Side chains at the interface of a minibinder and 3-isopropylmalate dehydratase

The starting design is an 83-residue minibinder that rests its second and third helices against a largely helical surface of its target, the small subunit of 3-isopropylmalate dehydratase.

Target sequence: MNKAWKFGDDVSTDAIIPGRYLTLNKPEKLAEHVFENERENFADKVEEGDYIVAGENFGCGSSREHAPLAIKGAGIKAIIAKSFARIFYRNAINLGILAIECGETDEIEEEDELEINKNTITDKTKDKTFEIEKKPEFIEEIVQKDGLLPYVKEEYLDV

Starting binder sequence: GYGKAYRILEEAKRFIEEAEKDGEMPAIEKLSQAIDYLLRVEQIQINLKEKKNYDPEAFEVYKEADVVRKMLHAFIRKVAEAQ

Modelled complex:
Amino acid sequence: MNKAWKFGDDVSTDAIIPGRYLTLNKPEKLAEHVFENERENFADKVEEGDYIVAGENFGCGSSREHAPLAIKGAGIKAIIAKSFARIFYRNAINLGILAIECGETDEIEEEDELEINKNTITDKTKDKTFEIEKKPEFIEEIVQKDGLLPYVKEEYLDV
Amino acid sequence: GYGKAYRILEEAKRFIEEAEKDGEMPAIEKLSQAIDYLLRVEQIQINLKEKKNYDPEAFEVYKEADVVRKMLHAFIRKVAEAQ
């Protein structure tokens, strides 16, 4: 729990979820195949509350909502990367996935225990803290509300 | 100048008009684009907050941005209500 899964640069949407699974629509079904060609038994080993830590351009390649949906279904608490492909970032936020830009992800290693607080990432294994950029308040609210549609319903409707 | 600001405001208004005609665009995509425009329109107002007090053209852009901001909020509410 709360452990880092370390990846490199240019992790494509196809690497996250192979194209043959794009007929699946449920997060829990997609999650059974997340990273299946990149990490042996990732779906069996990943635990609720774990983190993805990556380099540049996470989520590159084709624009498919199935990729962030699979990650959400696997119980990943946040994705921490040096940068994100624009459309992947938008899709992740819309699904309520915490996507954090951090230029110092090279200092985080596989299986490090992490904690995210407001504007910091703490690597508890290495006893190091990294500052993260403050996001616009409404982005934080969308993530807190578990996605764009829940956010909009709460903010714009009396229900 | 203020040309970029006026283009953003015009694009936002055109987006609302096209999206309200209920094309094939899913509700989540309508909301996502509306929020993107809202961010950009609010940034225009932030950038002009002081200047609008002494530059008449900045004041007019600020006022137009406020109209568009309200249109975006109303559009988002309408889309949300249909869900």

On the binder's helix 2, I28, L31, I35 and L39 cover a hydrophobic patch formed by target F138, L148 and V152, while S32 and D36 make polar contacts with target N94 and R86. Helix 3 lies against target V152, Y156 and L157. All structures and binding outcomes here are computational estimates, and none has been measured. Every mutation is made in the binder, on the current lead, meaning the best design so far.

What happens with L39F, which puts an aromatic ring in place of a helix 2 leucine resting on target F138? Predicted binding is essentially unchanged, and the starting design remains the current lead. The phenylalanine lies against F138 as the leucine does, so the larger side chain seems to find nothing extra to hold.

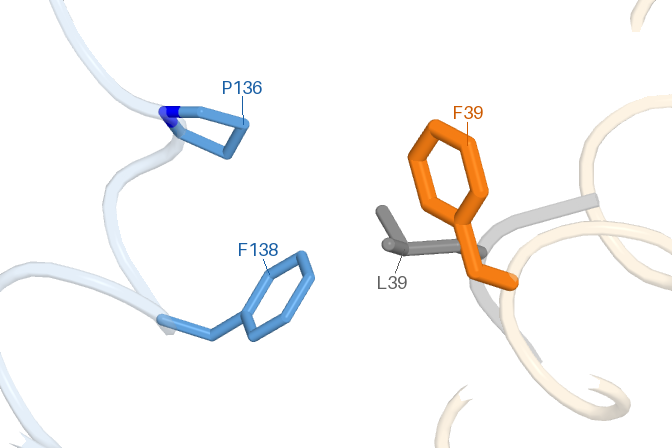
Binder mutation L39F near target P136 and F138, with the old side chain in gray, the new one in orange and target residues in blue. The close-ups each come from a single predicted structure, whose polar contacts are dashed; some don't hold up in repeat predictions, and the text doesn't count them.

How does the design respond to S32R, at a helix 2 serine that hydrogen bonds to target N94? The mutation reduces predicted binding and is set aside. The mutant cannot be placed reliably on the target, so its contacts are unknown. A long, positive arginine may be a poor substitute for a short hydrogen-bonding side chain, particularly with target R90 nearby.

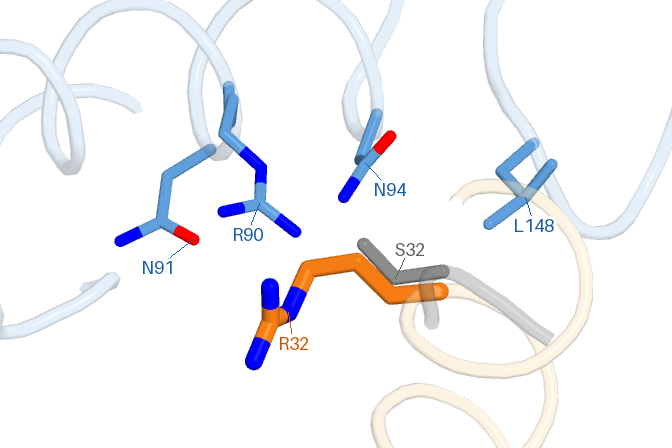
Binder mutation S32R among target R90, N91, N94 and L148.

On helix 3, binder H73 both lies against target Y156 and hydrogen bonds to it, so what does H73F do? Predicted binding is reduced, and the histidine stays. No dependable arrangement of the complex emerges. Phenylalanine keeps a flat ring but lacks the nitrogens of histidine, which suggests that the polar part of this contact matters.

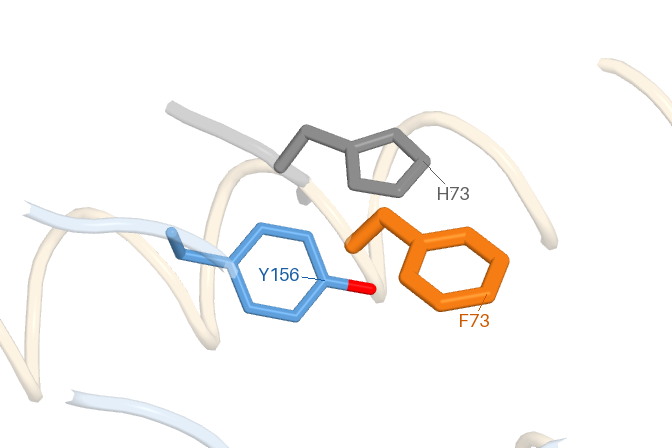
Binder mutation H73F beside target Y156.

What follows from D36Y, which replaces a helix 2 aspartate that forms a salt bridge with target R86? Predicted binding is greatly improved, and this mutant becomes the current lead. The tyrosine lies against target R86, Y89 and R90, where its ring can meet both an aromatic neighbor and the long arginine side chains. Elsewhere, binder I28 gains contact with target L149, binder E42 meets target P136, and binder Q43 hydrogen bonds to the backbone of target K134, while binder L31 leaves target L148. The gain may come from this adjusted seating of the helix as well as from the ring itself.

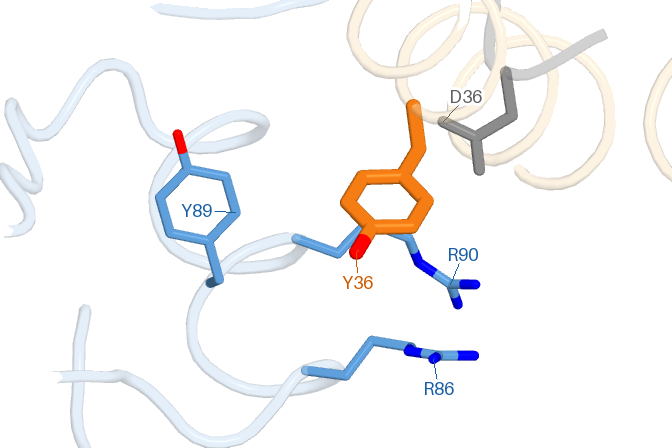
Binder mutation D36Y with target R86, Y89 and R90.

With Y36 in place, what is the effect of E42W, at a helix 2 glutamate touching target P136 and F138? It sharply reduces predicted binding and is not kept. The tryptophan reaches target K135 and P136, but the binder shifts. Target R90 loses its salt bridge with binder E29 and its contact with binder Y36, and binder Q43 loses its bond to the target K134 backbone. The bulky ring appears to fit only at the expense of contacts along the helix.

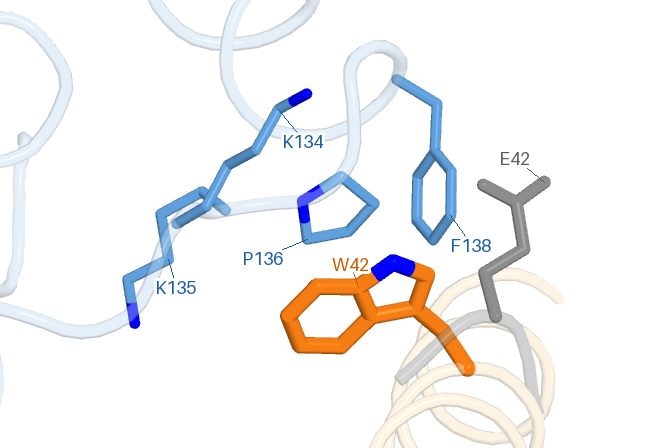
Binder mutation E42W near target K134, K135, P136 and F138.

How does I76F fare, enlarging a helix 3 isoleucine that sits against target Y156? Predicted binding is greatly reduced, so the current lead stands. The model is unsure where this mutant sits. One possibility is that the space beside target V152 and Y156 suits a compact, branched side chain and has too little room for a rigid ring.

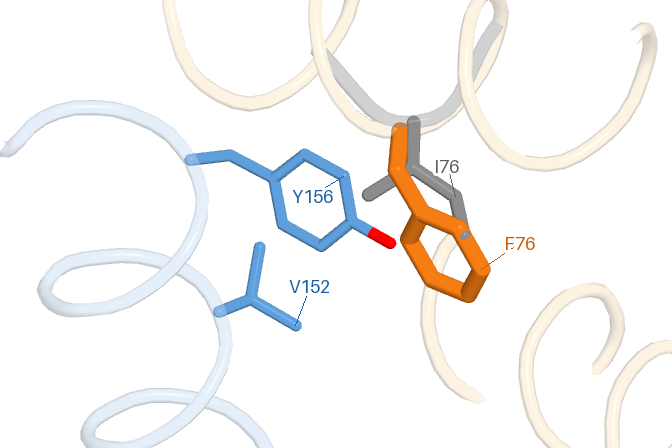
Binder mutation I76F beside target V152 and Y156.

Binder L39 touches target Y89, P136 and I139 in the current lead, so what comes of L39Y? Predicted binding stays about the same, and the mutation is not carried forward. The tyrosine contacts target P136 and F138. Binder I28 moves from target L149 to L148, binder I35 moves from target L148 to F138, and binder Q83 meets target L149, while the salt bridge from binder E29 to target R90 is lost. These exchanges seem to cancel out.

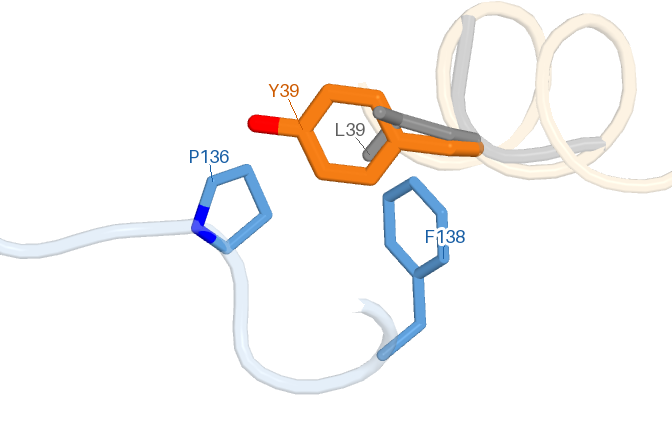
Binder mutation L39Y near target P136 and F138, with the old binder laid onto the new pose.

What does S32W do in place of the serine and its hydrogen bond to target N94? The result is a large reduction in predicted binding, and the serine is retained. The tryptophan touches target R90, N94, I139 and L148, but the binder changes position. Despite some new contacts elsewhere, binder I35 loses target L148 and binder Y36 loses target R86. Together with S32R, this suggests that the position needs a small residue for the helix to sit closely.

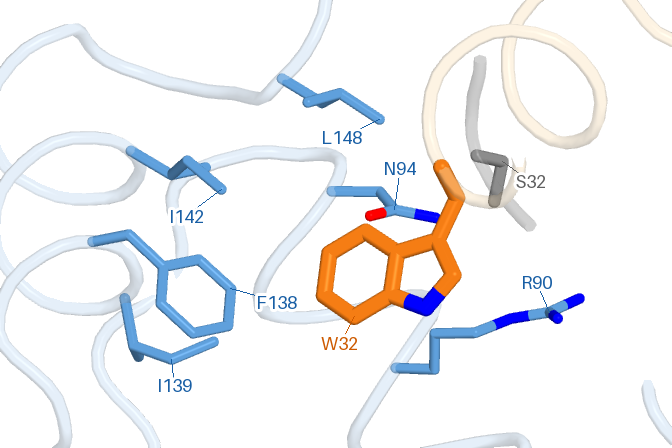
Binder mutation S32W among target R90, N94, F138, I139, I142 and L148.

What about L39I, which swaps the leucine against target Y89, P136 and I139 for its isomer? Predicted binding is improved, making D36Y+L39I the current lead. The isoleucine rests on target F138 and I139. It has the same size as leucine but branches closer to the backbone, which may fit this hydrophobic surface more snugly. Since phenylalanine and tyrosine each make little difference here, shape seems to count for more than bulk.

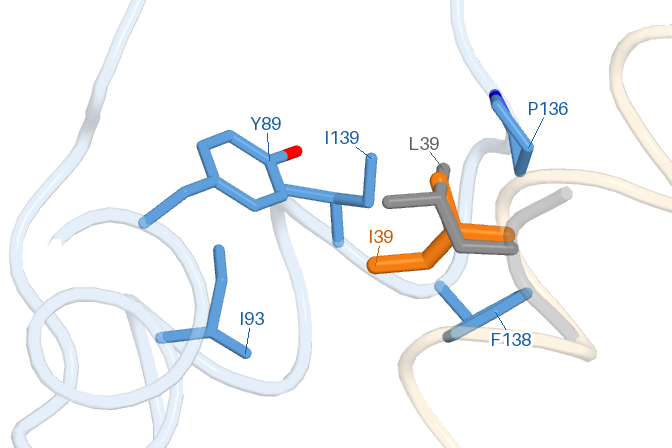
Binder mutation L39I with target Y89, I93, P136, F138 and I139.

Binder I76 now touches both V152 and Y156 of the target, so how does I76N turn out? Predicted binding is strongly reduced, and the mutant is dropped. Its placement on the target is too uncertain to show new contacts. Asparagine is polar and probably covers these hydrophobic surfaces poorly. Taken with I76F, the result points to a need for both nonpolar character and a particular size.

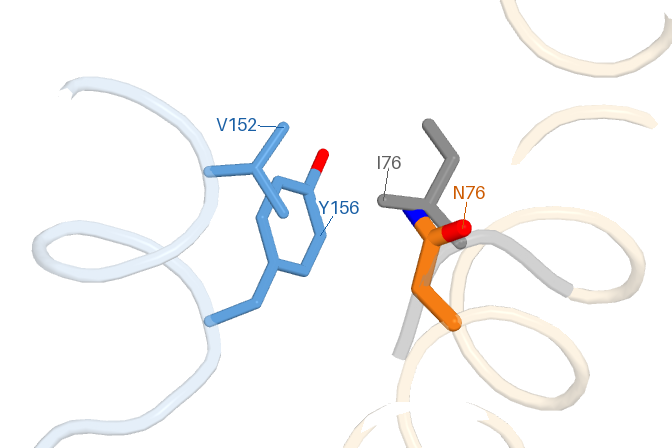
Binder mutation I76N beside target V152 and Y156, with the mutant laid onto the earlier design's pose.

What happens when L31G removes the helix 2 side chain that contacts target V152? Predicted binding is much reduced, so the leucine stays. The prediction does not settle on a trustworthy complex. Glycine offers no side chain to cover V152 and also tends to destabilize helices, so the cost could lie in the interface, the binder's own fold or both.

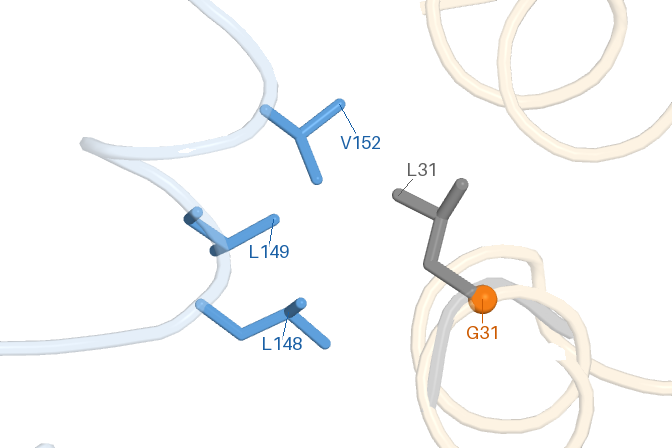
Binder mutation L31G near target L148, L149 and V152.

How does E42M compare, putting an uncharged side chain of similar length where glutamate meets target P136 and F138? It greatly reduces predicted binding and is discarded. There is no reliable bound structure to inspect, and the earlier contacts do not explain the result, since methionine would ordinarily suit such nonpolar neighbors. With tryptophan also disfavored, the charge or polarity of glutamate may matter here.

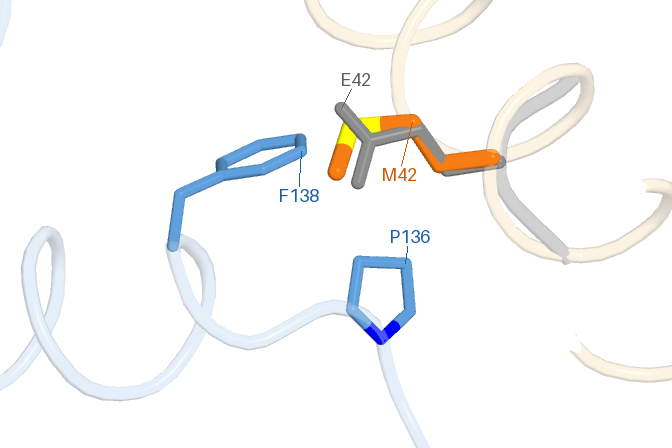
Binder mutation E42M beside target P136 and F138.

What is the effect of R77M, at a helix 3 arginine that lies along target Y156 and hydrogen bonds to its backbone? Predicted binding is reduced, and the arginine is kept. Methionine still touches Y156 but cannot supply the hydrogen bond. Binder I76 also loses target V152, and binder E81 loses target L157, so the arginine may help hold this stretch of helix against the target.

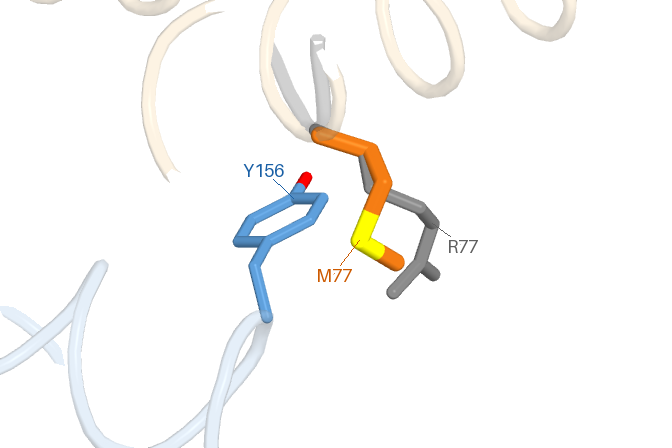
Binder mutation R77M beside target Y156.

What if Y36D restores the original aspartate, removing the ring that lies against target R86, Y89 and R90? Predicted binding is roughly unchanged, and the current lead keeps its tyrosine. The aspartate regains the salt bridge with target R86 and touches R90. Binder R40 also meets R86, while binder E29 loses its salt bridge to R90. Tyrosine thus brings a large predicted gain alongside L39 but little alongside I39. Perhaps either mutation can seat helix 2 well, so that their benefits overlap.

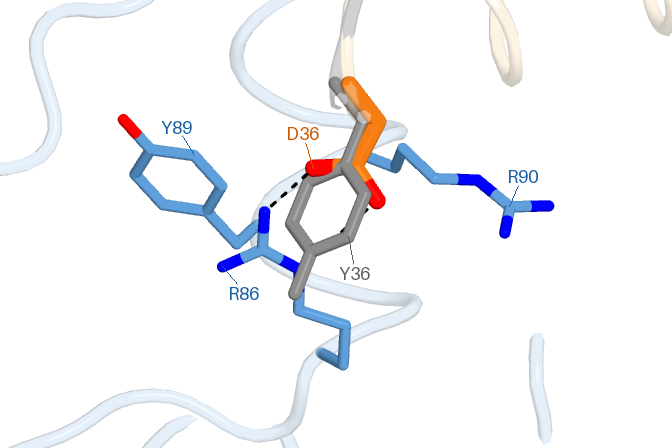
Binder mutation Y36D with target R86, Y89 and R90.

Farther along helix 2, binder N47 only grazes target E133, so what does N47S change? Predicted binding is greatly reduced, and the mutation is left behind. The serine makes no consistent contact with the target. Binder Q43 loses its bond to the target K134 backbone, and binder I46 loses target K135. The asparagine may therefore act indirectly, by helping its neighbors line up with this target loop.

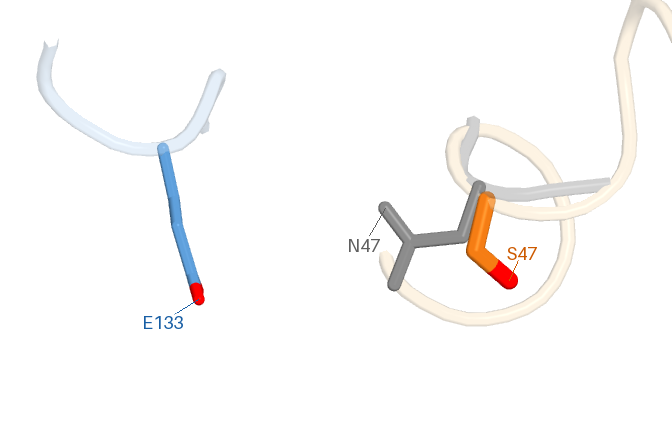
Binder mutation N47S near target E133.

What comes of I46K, at a helix 2 isoleucine lying across target K134, K135 and P136? A steep reduction in predicted binding follows, and the isoleucine remains. The mutant has no well-defined position on the target. Lysine replaces a branched hydrophobic surface with a flexible chain and brings a positive charge near the target's lysines, either of which could be unfavorable.

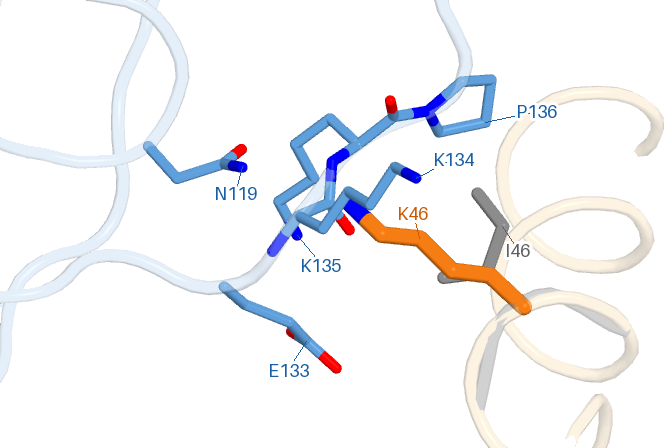
Binder mutation I46K near target E133, K134, K135 and P136, with the mutant laid onto the earlier design's pose.

How does the design take Q43A, which shortens a helix 2 glutamine that hydrogen bonds to target E133 and the backbone of K134? Predicted binding is reduced by a wide margin, and the current lead holds. The modelled complex is too doubtful to interpret. An alanine side chain cannot form these hydrogen bonds, which probably help fasten the helix to the loop.

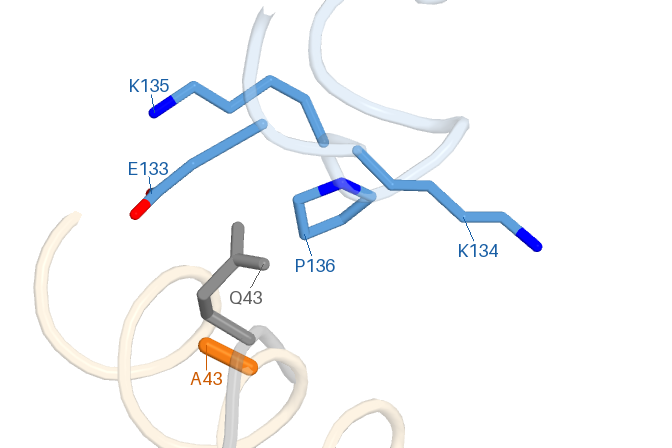
Binder mutation Q43A with target E133, K134, K135 and P136.

The best design overall is D36Y+L39I. Its predicted binding is greatly improved over the starting design, and its interface is modelled with confidence.

Final binder sequence: GYGKAYRILEEAKRFIEEAEKDGEMPAIEKLSQAIYYLIRVEQIQINLKEKKNYDPEAFEVYKEADVVRKMLHAFIRKVAEAQ

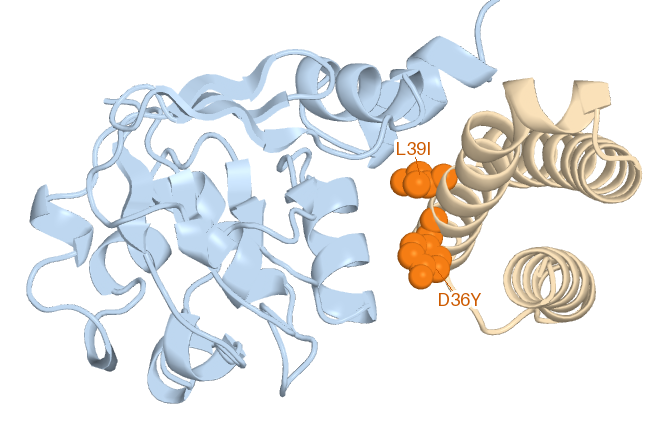
The whole final complex, with the target in pale blue, the binder in pale orange and the side chains changed by D36Y+L39I as orange spheres.

Against this target, the predictions favor a helix that lays medium-sized aliphatic side chains over target F138, I139, L148, L149 and V152. Binder I28, L31, I35, L38 and I39 fill that role. Isoleucine is the best residue tried at position 39, where aromatic rings bring no gain. Beside target R86, Y89 and R90, binder position 36 does well with tyrosine, although aspartate serves about equally once I39 is present. Binder position 32 favors a small serine that hydrogen bonds to target N94.

At the target loop from E133 to P136, the predictions favor keeping binder E42, Q43, I46 and N47 together, with glutamine supplying hydrogen bonds and isoleucine a nonpolar surface. Around target Y156, they favor hydrogen bonding from binder H73 and R77, with a compact hydrophobic residue at 76.

The changes they disfavor in the binder are bulky side chains at 32, 42 and 76, glycine at 31, lysine at 46, asparagine at 76, and nonpolar replacements for the polar residues at 42, 43, 73 and 77. Even a residue with as little direct contact as binder N47 can matter greatly to predicted binding.